The target was a PIN domain-containing protein.

Target sequence: MDNRVFLDTNYFIDAIHRKPEKNILEALIGYAAYVSPISVPIYCYLFKIEVPNDNLSIQIEKFRFVDLTREILEKAVSGPTKDLEDNIQLHSAAEAECDYFLTNDEELLKMKFFGKTKIASKLSDNYS

Starting nanobody, numbered sequentially along the chain: EVQLVESGGGLVQAGGSLRLSCVASGIGGNFEYDAWYRQPPGNERDWVATINDFETHSADSVKGRFTVSRDNAKNTLYLQMNSLEPEDTATYYCWDERRGIWGQGTLVTVSS

Predicted complex (target, then binder):
Amino acid sequence: MDNRVFLDTNYFIDAIHRKPEKNILEALIGYAAYVSPISVPIYCYLFKIEVPNDNLSIQIEKFRFVDLTREILEKAVSGPTKDLEDNIQLHSAAEAECDYFLTNDEELLKMKFFGKTKIASKLSDNYS
Amino acid sequence: EVQLVESGGGLVQAGGSLRLSCVASGIGGNFEYDAWYRQPPGNERDWVATINDFETHSADSVKGRFTVSRDNAKNTLYLQMNSLEPEDTATYYCWDERRGIWGQGTLVTVSS
């Protein structure tokens, strides 16, 4: 059984760059980690990362990407929140049938679930 | 094309109950992952309750008072609202995650 975990943009950035002390990549071992393609250009813009970039290529290989289709965009424009980026990521997690959506966004955390995807701030591995 | 139509809203006294319905109409209209949201007057749309094939969840503000359910034979999503409070006054919307569509909304007014 594949435990699928979607990382929002900030969680992705924390994993590969901003928060090495949290050992996020290590905690993802044994999971299939998913991200949206939109997280990469956002990361590069925020941290002034230029391409070509070998380290970025290595980091990208650690994740599965949910294609940003017109269908996902159309759903994201409709809702459920007012934040288009969050909606793209939520619908992407649902499309990939992710078990978890990792975020530190308090408004998303209040929702608890999106479809069958649990919204959480960390992988609470009570039995691993 | 699938459309969602909410009904069952109205004026109710505090402490009262209402049952909202959301009917999916059109070809291929069935519920799978669905939620109720509400928009209080002058405020943002807030999540109320979610249902999928295995479980239901509700916002803390309505937990124990509101119950989401569905009848797949009737293609209908329900929200049973008990112990209503004036703060529950809002337009209630059903949301179909699979299709990314909203219903038109049904207004619930709870008087003190």

All structures and binding effects described here were predicted by computation, and none was measured in an experiment.

The first variant of the binder was Y33E+T50S. Y33, in CDR1, lay against target G115, while T50, in CDR2, had no consistent target contact. The modelled interaction was essentially unchanged, and the starting design was retained. E33 still touched G115 and added a salt bridge to target K116, S50 remained unengaged, and the binder's S58 backbone gained a hydrogen bond to target K112. These polar gains may have only offset the loss of the aromatic ring.

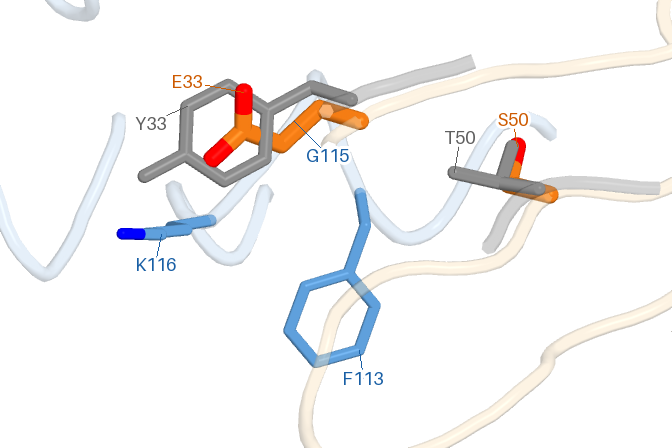
Y33E+T50S is shown near target F113, G115 and K116, with old side chains in gray, new ones in orange and target residues in blue. Each close-up shows one of several predicted models, with close polar atoms joined by dashes; a bond that most other predictions lack is treated as absent in the text.

T50V+W95T changed the same CDR2 position along with CDR3 residue W95, which rested on target S78, G79 and P80. This pair weakened the modelled interaction. The variant could not be placed reliably on the target. Threonine probably could not cover the surface that the broad indole ring had, although the two substitutions were not separated.

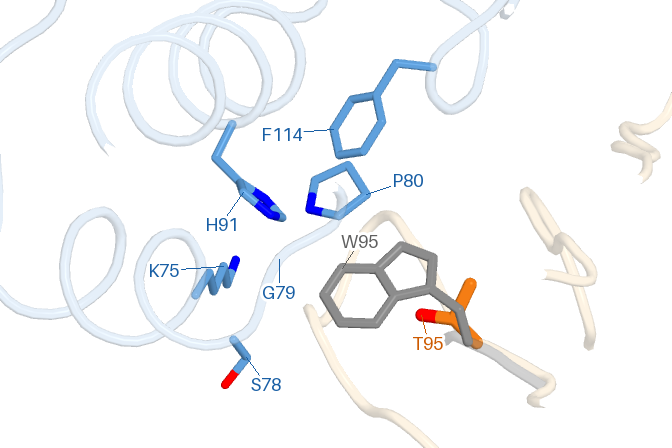
W95T is shown with target S78, G79, P80 and their neighbours.

G100A added a methyl group to a CDR3 glycine whose backbone hydrogen-bonded to target S78. The modelled interaction became stronger, making this the best design so far. A100 touched target K75, though the S78 bond was not seen in this model. The methyl group may have filled a small space beside the lysine while making the loop less flexible.

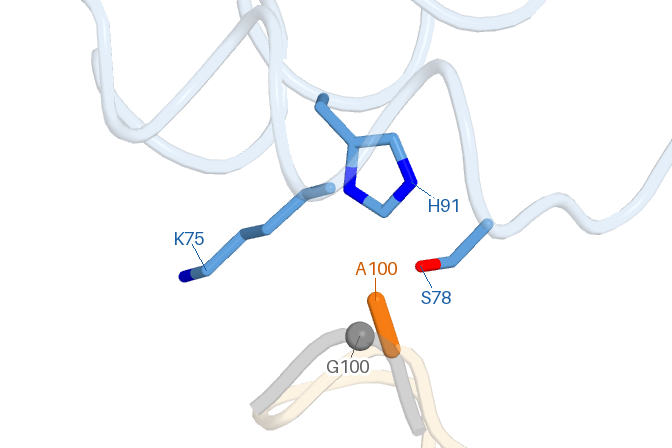
G100A is shown beside target K75, S78 and H91.

On that background, Y33H+A100S altered the residues touching target G115 and K75, respectively. The result was a weaker modelled interaction. H33 reached both G115 and K116, and S100 kept the K75 contact while hydrogen-bonding to its backbone. However, binder N52 lost its hydrogen bond to the G115 backbone, and W95 lost contact with target S78. Those losses may have outweighed the local gains, with either substitution responsible.

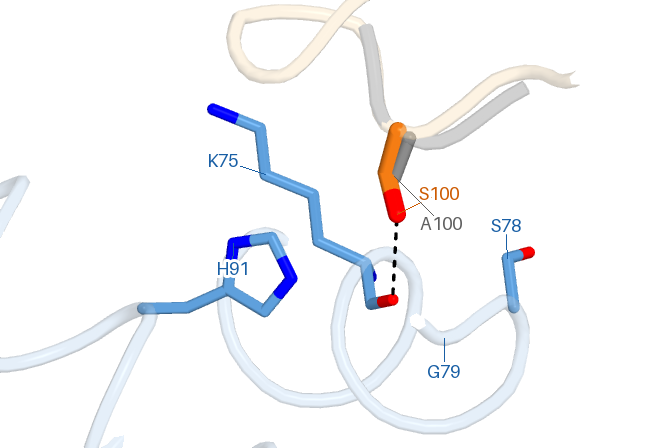
A100S is shown with target K75, S78, G79 and H91.

E97K reversed the charge of a CDR3 residue that lay against target F114 and hydrogen-bonded to the G115 backbone. The modelled interaction weakened. K97 touched both residues but made no such bond, while binder Y33 gained contact with F114 and a hydrogen bond to the target F113 backbone. Position 97 probably needed a hydrogen-bond acceptor, which the lysine side chain lacks.

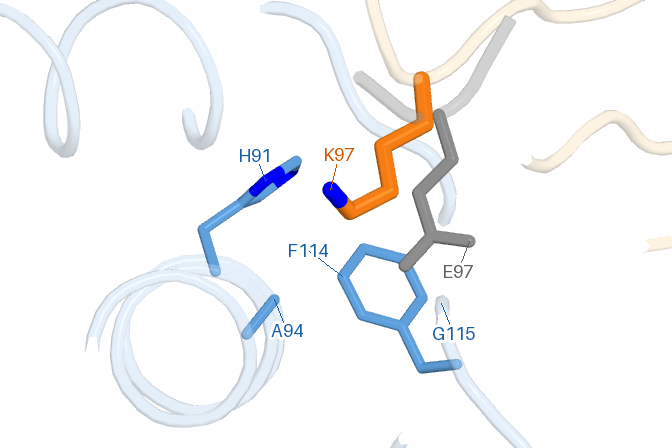
E97K is shown near target H91, A94, F114 and G115.

Y33I replaced the ring next to target G115 with a branched aliphatic side chain. It made little difference to the modelled interaction and was not kept. I33 had no persistent target contact, and binder E97 touched G115 without hydrogen-bonding to it. A new salt bridge between binder E32 and target K116 may have compensated.

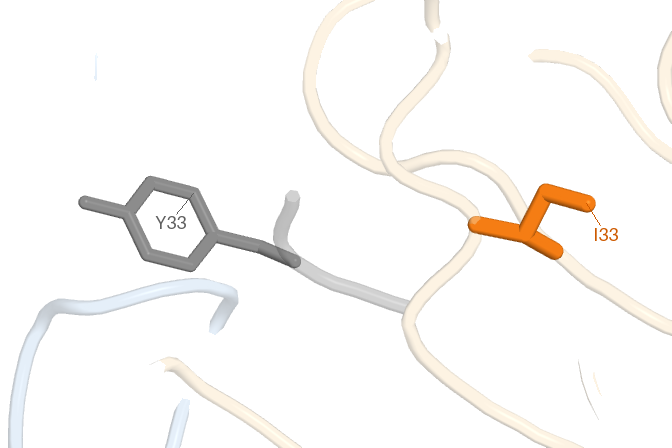
Y33I is shown with the old binder laid onto the new pose and no target residue close enough to draw.

A100R introduced a long, positively charged side chain where alanine met target K75. The modelled interaction was far weaker. No dependable binding pose emerged, but crowding and repulsion from the lysine were plausible causes.

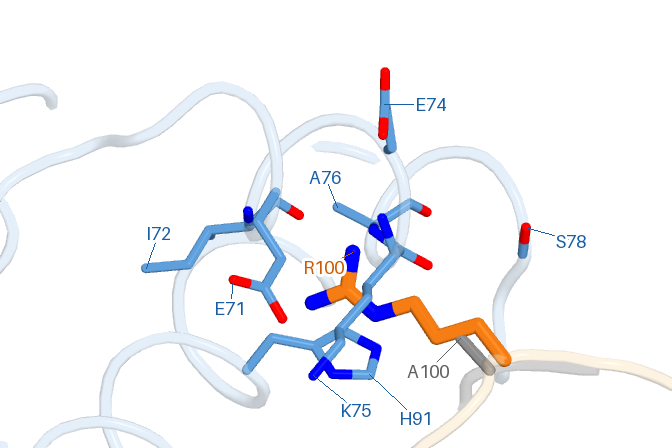
A100R is laid onto the earlier design's pose, near target residues including E74, K75, S78 and H91.

W95Y+A100L changed both the ring on target S78, G79 and P80 and the methyl group on K75. Together they greatly weakened the modelled interaction, and the binder's placement became uncertain. Reduced ring coverage at 95, excess bulk at 100, or both could have been responsible.

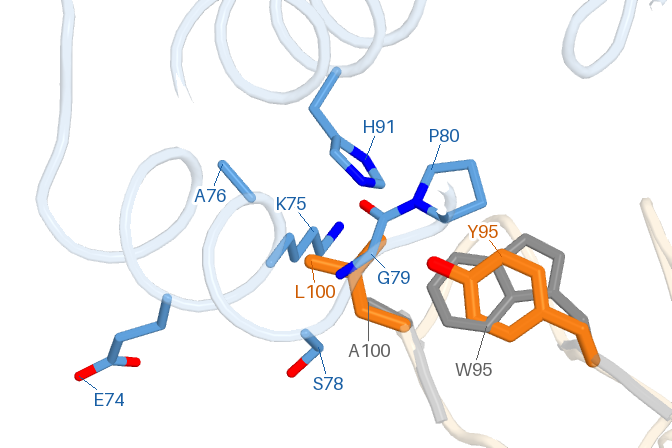
W95Y+A100L is laid onto the earlier design's pose, near target residues including K75, S78, G79 and P80.

T56Y placed an aromatic ring at a CDR2 position with no regular target contact. The modelled interaction stayed about the same, and threonine was retained. Y56 also failed to engage the target, suggesting that this position lay outside the interface.

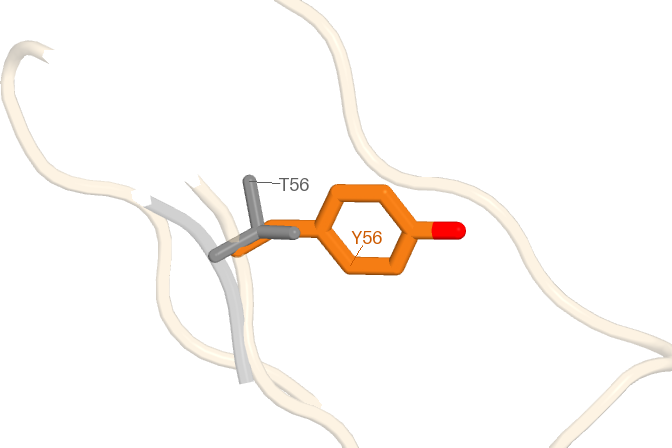
T56Y is shown with no target residue close enough to draw.

E97Q+R98S removed two adjacent charges from CDR3. E97 had touched target F114 and bonded to the G115 backbone, while R98 had bonded to target K75 through its own backbone. The modelled interaction strengthened, and this variant became the best design so far. Q97 and S98 preserved the same contacts, which therefore did not explain the gain. Glutamine can still accept a hydrogen bond, and removing arginine may have eased repulsion near K75, but neither substitution was tested alone.

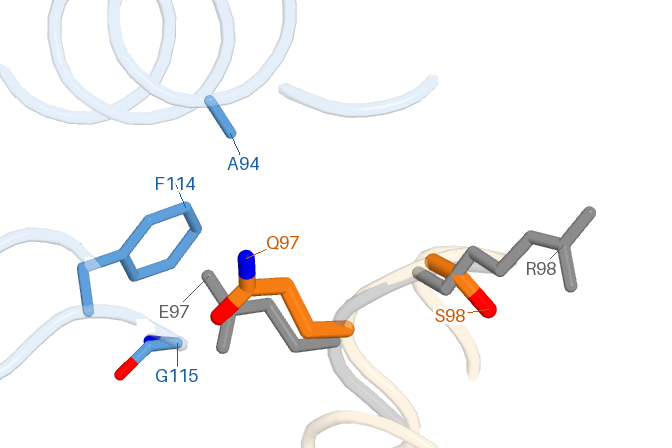
E97Q+R98S is shown with target A94, F114 and G115.

W95F put a smaller aromatic ring against target S78, G79 and P80. A weaker modelled interaction followed. F95 reached only P80, and hydrogen bonds were lost from binder N52 to target G115 and from the A100 backbone to target S78, the latter having reappeared in the best design so far. The full indole thus seemed to support both local packing and the seating of the binder's loops.

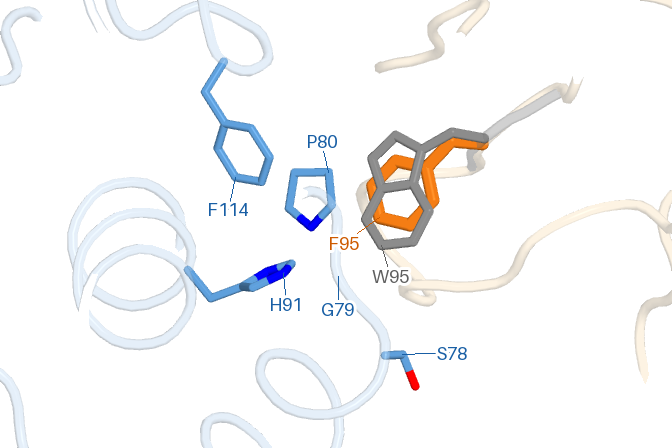
W95F is shown with target S78, G79, P80, H91 and F114.

H57Y exchanged the CDR2 ring that rested on target F113. The modelled interaction held roughly steady, so the substitution was not adopted. Y57 made the same contact, suggesting that either ring suited the phenylalanine.

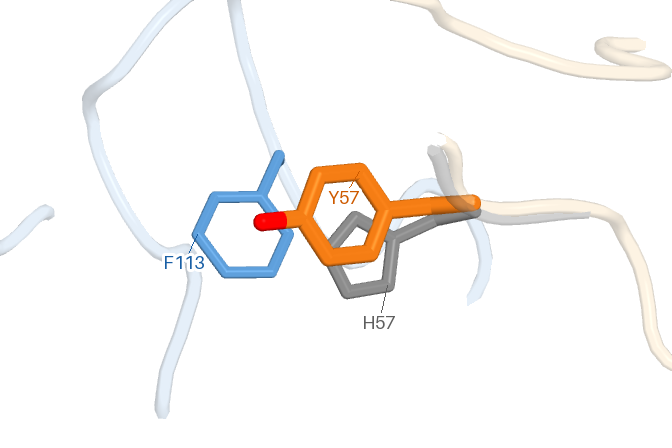
H57Y is shown beside target F113.

S58D+S98A+A100V changed residues whose backbones bonded to target K112, K75 and S78, respectively, with A100 also touching K75. This combination left the modelled interaction much weaker. D58, in CDR2, kept its bond, but A98 lost consistent contact. V100 touched target K75 and H91 without bonding to S78, and binder W95 also lost S78. The branched valine may have displaced CDR3, although its effect was not isolated.

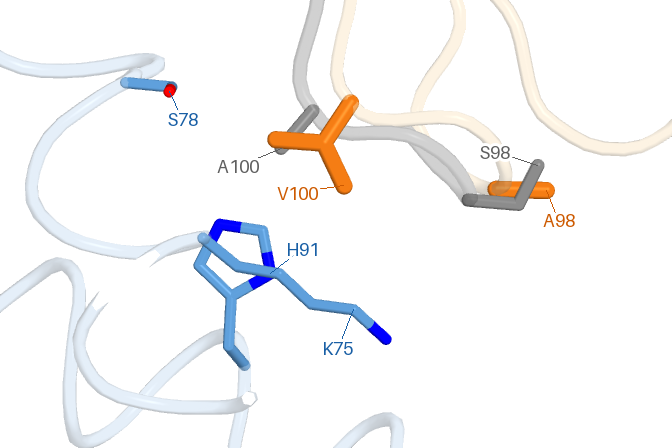
S98A+A100V is shown near target K75, S78 and H91.

H57Y+S98D combined the ring exchange at target F113 with an acidic residue at the position whose backbone bonded to target K75. There was no appreciable change in the modelled interaction, and the best design so far stood. Both contacts persisted, consistent with a backbone bond that could accommodate several polar side chains at 98.

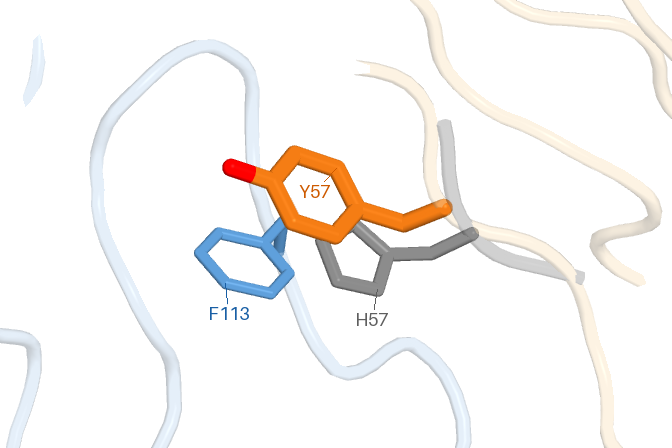
The H57Y substitution is shown with target F113.

W95L+A100V put branched aliphatic residues in place of the tryptophan on target S78, G79 and P80 and the alanine at K75 and S78. The modelled interaction weakened sharply, and no reliable pose was found. The individual effects were unresolved, but the result fitted a preference for a broad ring at 95 and a very small side chain at 100.

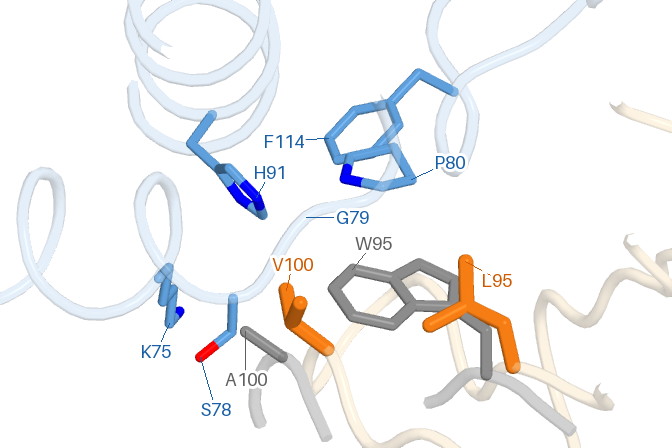
W95L+A100V is laid onto the earlier design's pose, near target residues including K75, S78, G79 and P80.

Y33N+H57Y+S98D joined the substitutions at the target F113 and K75 contacts to a replacement of Y33, which by then touched target G115 and K116. The modelled interaction grew stronger, and all three were carried forward. N33 touched G115, while Y57 and D98 kept their positions' contacts. Binder N52 and D53 newly contacted K116, with D53 forming a salt bridge. Since H57Y+S98D alone had changed little, Y33N appeared decisive on this background. Its compact amide may have let CDR2 approach K116 in a way that glutamate, histidine and isoleucine had not in their respective variants.

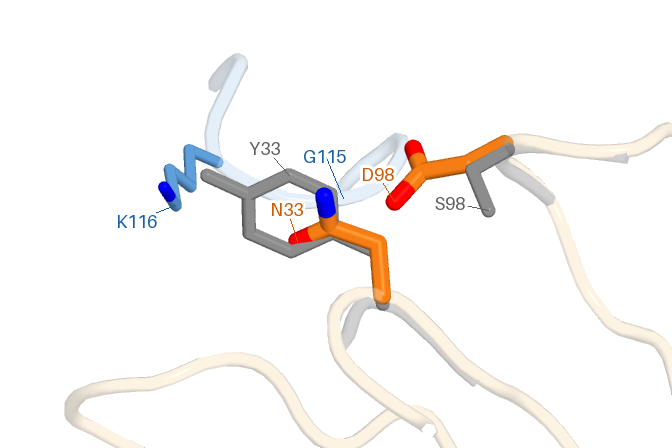
Y33N+S98D is shown with target G115 and K116.

The best design overall carried Y33N+H57Y+E97Q+R98D+G100A relative to the start. Its modelled interaction was far stronger than that of the starting nanobody, and its interface was predicted with moderate confidence.

Final sequence: EVQLVESGGGLVQAGGSLRLSCVASGIGGNFENDAWYRQPPGNERDWVATINDFETYSADSVKGRFTVSRDNAKNTLYLQMNSLEPEDTATYYCWDQDRAIWGQGTLVTVSS

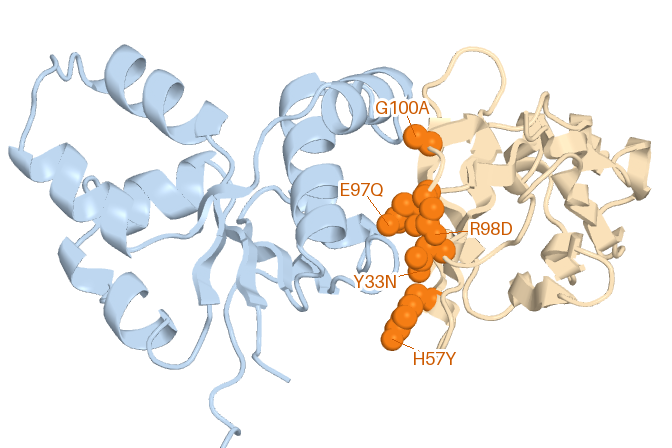
The whole final complex is shown with the target in pale blue, the binder in pale orange and side chains that differ from the start as orange spheres.

The predictions favored a binder whose CDR3 fitted closely against the target from K75 to P80. This meant tryptophan at 95 to span S78, G79 and P80, and alanine at 100 beside K75. They also favored a hydrogen-bond acceptor such as glutamine at 97 for the target G115 backbone, together with serine or aspartate at 98. Along the target loop from K112 to K116, either histidine or tyrosine at 57 suited F113, and asparagine at 33 accompanied the engagement of K116 by binder N52 and D53. Framework residues, which were never varied, completed the modelled interface: Y37 and W102 lay on target P80, W47 covered target K110 to K112, and E44 and D60 formed salt bridges to target K82 and K112, respectively. The predictions disfavored smaller residues at 95, lysine at 97 and anything larger than alanine at 100, although only arginine among those larger residues was tested alone.